# Shaping an antibody against phosphoribosyl-AMP cyclohydrolase

Our target is a bacterial phosphoribosyl-AMP cyclohydrolase: MTTDPIEPKCREQGSEFLPKFDSNGLLSAVVTHAETAEVLMVAFMDREALDATIASGEAHFHSRSRGRLWKKGESSGHVLKVAEIGVDCDQDALVLRCHPQGPTCHTGAASCFYRRLEDGSLHRV

We start from this antibody Fv, its heavy chain (HC) and light chain (LC) each numbered sequentially: VH: EVQLVQSGAEVKKPGASVKVSCKASGYTFTDYYMHWVRQAPGQGLEWIGYIVPQVGPTTYRRKFQGRVTMTADTSTSTVYMELSSLRSEDTAVYYCARFEADRDDVGYLDYWGQGTLVTVSS VL: DVQVTQSPSSLSASVGDRVTITCRSSQSALASVGVDLLSWYLHKPGKAPQLLIYEASIRASGVPDRFSGSGSGTDFTLTISSLQPEDFATYYCQQNKGGRFTFGQGTKVEIK

A model of the two together, with the target as the first chain:
Amino acid sequence: MTTDPIEPKCREQGSEFLPKFDSNGLLSAVVTHAETAEVLMVAFMDREALDATIASGEAHFHSRSRGRLWKKGESSGHVLKVAEIGVDCDQDALVLRCHPQGPTCHTGAASCFYRRLEDGSLHRV
Amino acid sequence: EVQLVQSGAEVKKPGASVKVSCKASGYTFTDYYMHWVRQAPGQGLEWIGYIVPQVGPTTYRRKFQGRVTMTADTSTSTVYMELSSLRSEDTAVYYCARFEADRDDVGYLDYWGQGTLVTVSS
Amino acid sequence: DVQVTQSPSSLSASVGDRVTITCRSSQSALASVGVDLLSWYLHKPGKAPQLLIYEASIRASGVPDRFSGSGSGTDFTLTISSLQPEDFATYYCQQNKGGRFTFGQGTKVEIK
Repeated sequence: MTTDPIEPKCREQGSEFLPKFDSNGLLSAVVTHAETAEVLMVAFMDREALDATIASGEAHFHSRSRGRLWKKGESSGHVLKVAEIGVDCDQDALVLRCHPQGPTCHTGAASCFYRRLEDGSLHRV
Repeated sequence: EVQLVQSGAEVKKPGASVKVSCKASGYTFTDYYMHWVRQAPGQGLEWIGYIVPQVGPTTYRRKFQGRVTMTADTSTSTVYMELSSLRSEDTAVYYCARFEADRDDVGYLDYWGQGTLVTVSS
Repeated sequence: DVQVTQSPSSLSASVGDRVTITCRSSQSALASVGVDLLSWYLHKPGKAPQLLIYEASIRASGVPDRFSGSGSGTDFTLTISSLQPEDFATYYCQQNKGGRFTFGQGTKVEIK
């Protein structure tokens, strides 16, 4: 079994950006609205998506359904312009604080979290 | 049985405005974008823009910016397109069309309204 | 701005003929997810346009298999393998990469 060779304290206490990808080469990315802090979507990034996001300033993810790079908003124009990248304590998840250029959800909702679990059922918010 | 039913033909004078309606049925209205496309006599299809019913209009084609306004009424599942300062070259059949997209934003126009003829003449 | 050019502008053909229409986009329609954001529509006078092909090659629901799409990037083809009387129409390709929609000028197919 291969484990991460970097000591946990290096990621938790140091200043070096050392993103920790899981066994599938992915880490979680939470997208929030830079002005309201509303959670807009959750997706996954591999190294390619992370590098493309940093280089372009626009959010890219790894599409698990297609197994490749996915630039958010490429067909709709509703890109997510990244204002800030927050890194969690052990660097295995990111928060992308973004200025969305339109609805974030492909359904037209501002957030992909447009339903709430309530009494065992989903209700639109 | 998705249906998009548009309002009837209109005759207008230059300088006036027209407001075309598109009533949707057979699907969850607020989950889809609505596009407007027109065809002038002897011409091809020309995209005008679209509206996201939950948010309002997000994109108009540049040549229509300032003259077109799109609105949605979620209580009646109806989208409206208003074109102002009409000219004779605005004579066309106007179509609404639903934008179907998947999670990766790969999308296309799957259902279209029957069209509304707008005639602009002195 | 994206320009989409179809060829030919019109054609006449007999029932049973193989018909090929080409579409060229000035900018690539290929999205990062590996699909081409290019669609084909059929339009008959007095009727609503009808989606035939999306993602360059996928037939929409209910579209007969005599219609097929191919190509990638900037060059695309719609093929009707055996033309039927109901296929006389104007055909449009359309590219929507970047959130703006561009239609080709159309190809009118007339039945002899």

All the structures and binding effects here are computed predictions, not measurements.

## The HC CDR3 loop and the light chain

We begin with HC Arg103Glu/LC Gly98Asp. The arginine rests on target His106, near the like-charged Arg64, while the glycine bonds backbone to backbone with target Glu74. The pair is predicted to be neutral, so the start remains our reference, the best design so far. HC Glu103 hydrogen-bonds to target Ser65, but LC Asp98 puts a negative charge beside target Glu74. We may be trading one repulsion for another.

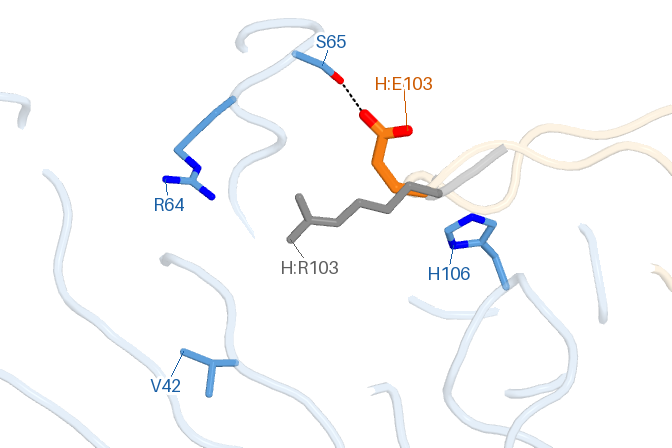
HC Arg103Glu, old side chain gray and new orange, with target Arg64, Ser65 and His106 in blue. These views use one predicted model apiece and draw its polar contacts as dashes; the text counts only contacts that most of the models share.

Round two is LC Gly99Ser, where the glycine's backbone bonds to that of target Ser75. We expect no real change. Serine adds hydrogen bonds to the target backbone from Ser75 to Gly77, but these perhaps only repay the cost of displacing water.

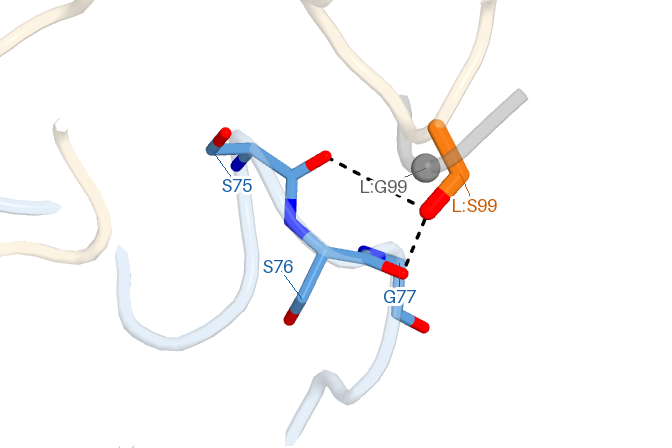
LC Gly99Ser beside target Ser75, Ser76 and Gly77.

Next, LC Gly34Asn replaces a glycine that grazes target Arg68. The prediction is neutral. Asparagine settles against that arginine, a contact that apparently adds little.

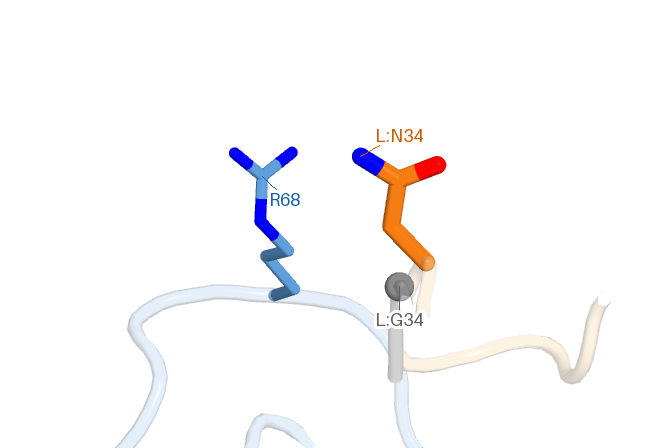
LC Gly34Asn beside target Arg68.

Now consider LC Ser32Thr. The serine touches target Leu69 and hydrogen-bonds to Glu74 and the Lys71 backbone. This edit is predicted to be beneficial and enters the reference. Threonine keeps the contacts with target Leu69 and Glu74, yet loses the Lys71 bond. Its branched side chain might steady the loop, but the contacts alone do not explain the gain.

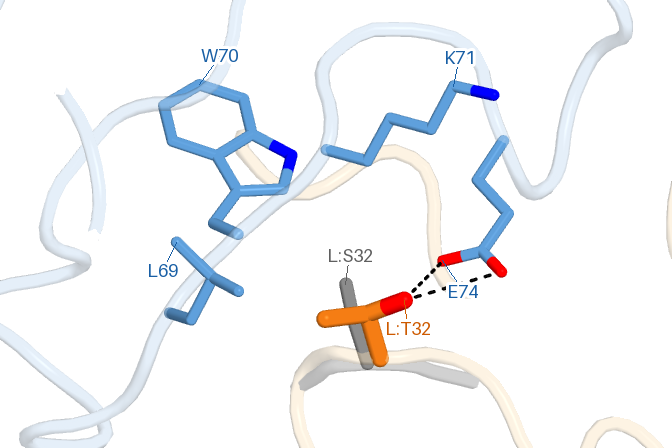
LC Ser32Thr among target Leu69, Trp70, Lys71 and Glu74.

## Across the heavy-chain loops

In round five, HC Val55Ile enlarges a residue that only brushes target Pro103, Gly108 and Ala110. It is expected neither to help nor to hurt. Isoleucine sits more fully on the proline, seemingly to little benefit, and valine stays.

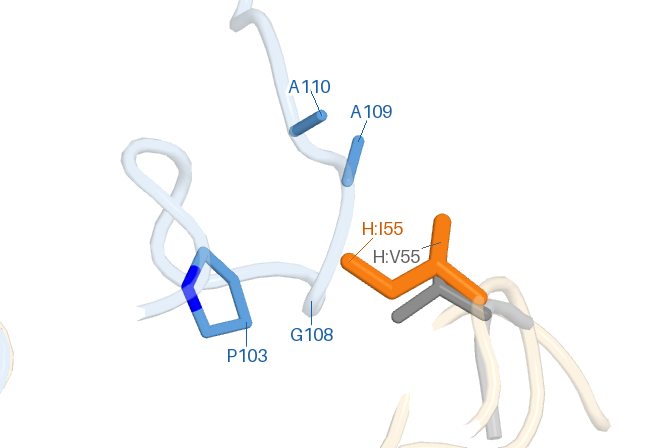
HC Val55Ile near target Pro103, Gly108 and Ala110.

What about HC Asp104Lys? The aspartate hydrogen-bonds to target Ser63, forms a salt bridge with Arg66 and lies against Trp70. The edit is predicted to be deleterious, and we leave it behind. Lysine still touches target Ser63 and Trp70, but the polar bonds disappear. A positive charge probably suits the neighbourhood of target Arg66 poorly.

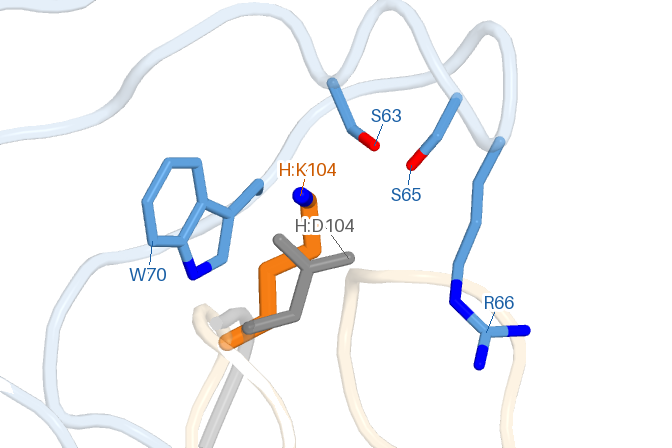
HC Asp104Lys among target Ser63, Arg66 and Trp70.

Round seven brings HC Tyr33Asn/Arg103Leu. The tyrosine hydrogen-bonds to target His78 and lies against it and Gly108; the arginine, in this reference, bonds to the backbone of target Val42. Together the edits are expected to hurt, so neither is kept. Asparagine scarcely reaches target His78, while leucine gives up the backbone bond and rests on target His106. Losing the aromatic ring is a plausible cause, though we cannot separate the edits.

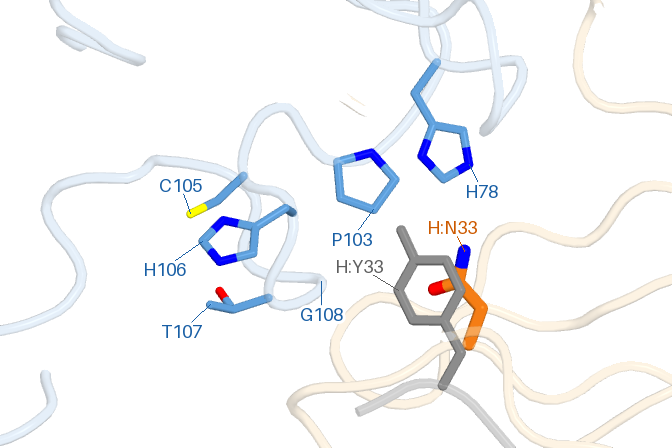
HC Tyr33Asn near target His78, Pro103 and Gly108.

Then comes HC Thr30Ile/Ala101Leu. The threonine skims target Thr107 and Arg124, and the alanine just reaches target His106. This pair is expected to help, and both edits join the reference. Isoleucine now leans on target Arg124, and leucine on target Ser76 and His106. Larger hydrophobic side chains likely fill spare room, although either could supply most of the gain.

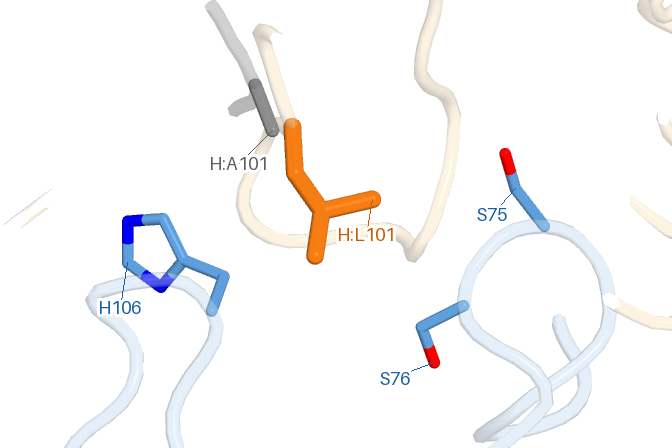
HC Ala101Leu beside target Ser75, Ser76 and His106.

## Around target Ser75 and Arg66

HC Phe99His, in round nine, changes a ring that rests on target Ser75. The predicted effect is deleterious, so phenylalanine stays. Histidine finds no lasting contact, and HC Leu101 slips off target Ser76. The larger, nonpolar ring may support the surrounding loop.

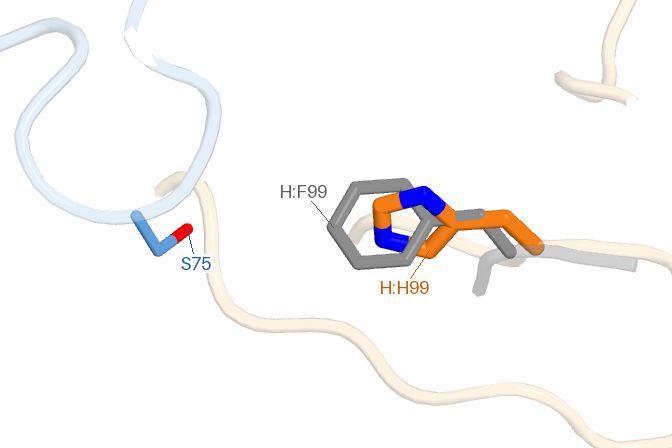
HC Phe99His beside target Ser75.

With HC Asp102Thr, we replace a salt-bridge partner of target Arg66. This is predicted to be neutral, and the reference stands. Threonine hardly touches target Arg66 or His106, but HC Asp104 gains packing against that arginine, which may compensate.

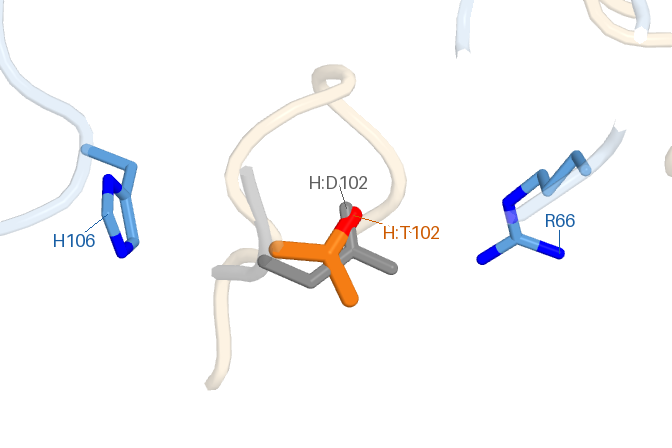
HC Asp102Thr near target Arg66 and His106.

Round eleven is HC Tyr32His/LC Leu37Val. The tyrosine grazes target Thr107, and the leucine presses against target Ser75. We expect this combination to hurt and carry neither edit forward. Histidine keeps the same faint contact, whereas valine nearly loses the serine. That suggests the shorter side chain is responsible, without proving it.

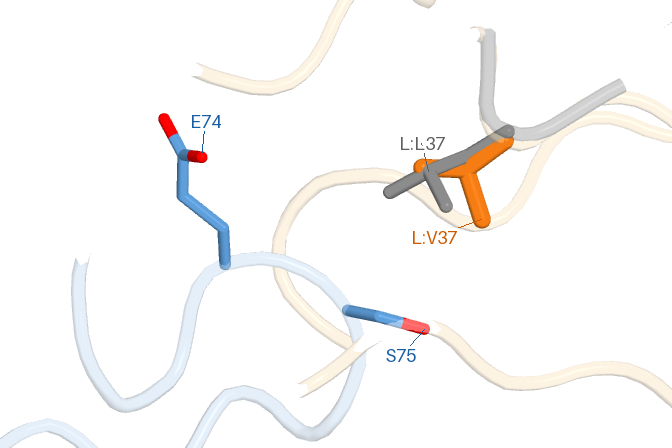
LC Leu37Val beside target Glu74 and Ser75.

## Around target Pro103 and His106

Our next edit is HC Val55Met. In the current reference, the valine lies against target Pro103, Ala109 and Ala110. The result is predicted to be neutral. Methionine exchanges target Ala109 for Gly102, apparently an even trade.

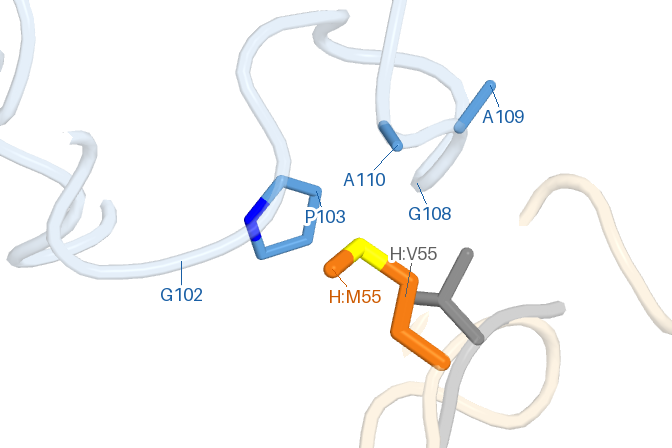
HC Val55Met near target Gly102, Pro103, Ala109 and Ala110.

HC Val55Leu starts from that same valine and the same contacts. It is expected to make little difference, so valine remains. Leucine holds no steady contact at all, which suggests that this position contributes little.

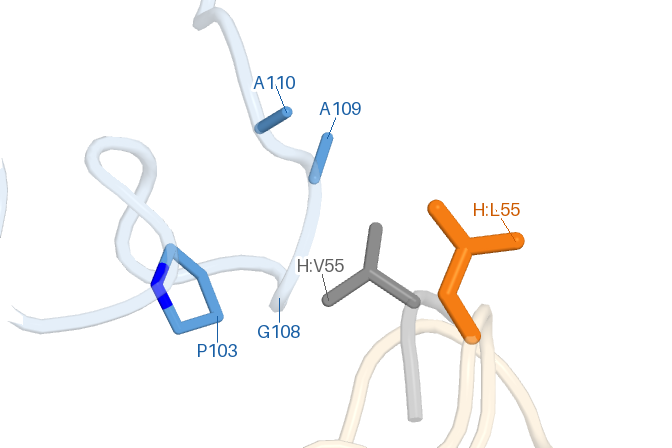
HC Val55Leu near target Pro103, Ala109 and Ala110.

Round fourteen is HC Pro57Phe/LC Gly34Lys. The proline sits on target Pro103, and the glycine brushes target Arg68. The pair is predicted to be beneficial and becomes part of the reference. Phenylalanine spreads across target His78, Gln101, Gly102 and Pro103, while lysine lies along target Arg68 despite their like charges. Asparagine reached that arginine earlier without benefit, so the ring seems the likelier contributor, but neither edit is tested alone.

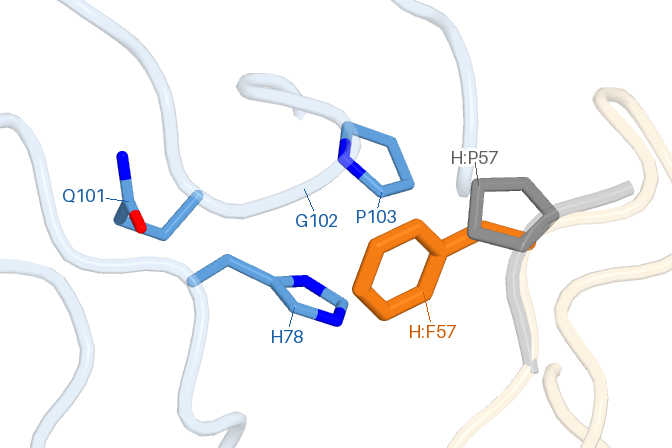
HC Pro57Phe among target His78, Gln101, Gly102 and Pro103.

Now take HC Arg103Gln, with the arginine resting on target His106. The expected effect is neutral, and the edit is not kept. Glutamine makes the same contact, so a positive charge appears unnecessary here.

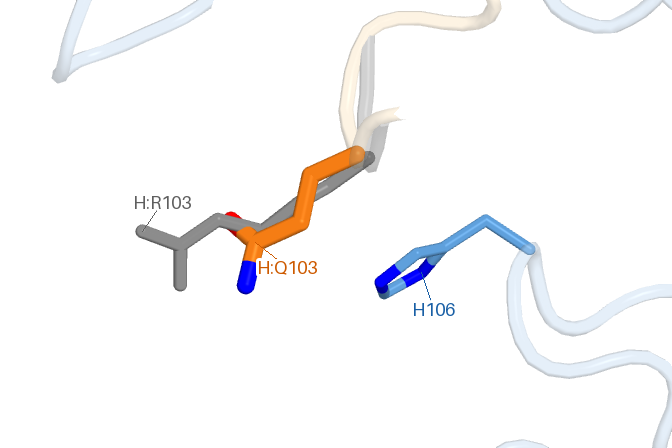
HC Arg103Gln beside target His106.

## The whole interface

The best design is the reference from round fourteen, carrying HC Thr30Ile/Pro57Phe/Ala101Leu and LC Ser32Thr/Gly34Lys. It is predicted to be far better than the start, and here is its sequence: VH: EVQLVQSGAEVKKPGASVKVSCKASGYTFIDYYMHWVRQAPGQGLEWIGYIVPQVGFTTYRRKFQGRVTMTADTSTSTVYMELSSLRSEDTAVYYCARFELDRDDVGYLDYWGQGTLVTVSS VL: DVQVTQSPSSLSASVGDRVTITCRSSQSALATVKVDLLSWYLHKPGKAPQLLIYEASIRASGVPDRFSGSGSGTDFTLTISSLQPEDFATYYCQQNKGGRFTFGQGTKVEIK

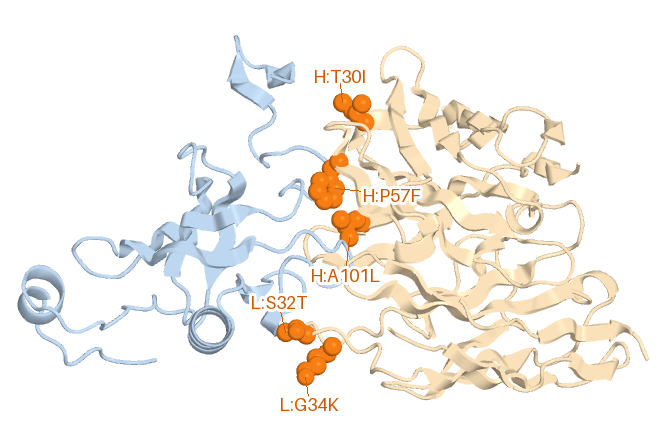
The final complex, target pale blue and binder pale orange, with side chains that differ from the start as orange spheres.

So what does this target want? The predictions favor acidic side chains facing its basic ones, most clearly HC Asp104 at target Arg66. In the model, LC Glu55 shares that arginine, while HC Asp105 and HC Asp31 pair with target Lys72 and Arg124, though these positions go untested. Around target Glu74 and Ser75, the predictions favor threonine at LC 32 and phenylalanine at HC 99.

From paired edits, and so less certainly, they favor aromatic rings at HC 33 and HC 57 against target His78, and sizeable aliphatic side chains at HC 30, HC 101 and LC 37. Lysine at LC 34 is at least compatible, while HC 55, HC 102 and HC 103 look tolerant.

They argue against reversing the charge at HC 104, putting a polar ring at HC 99 and, probably, shortening HC Tyr33 or LC Leu37.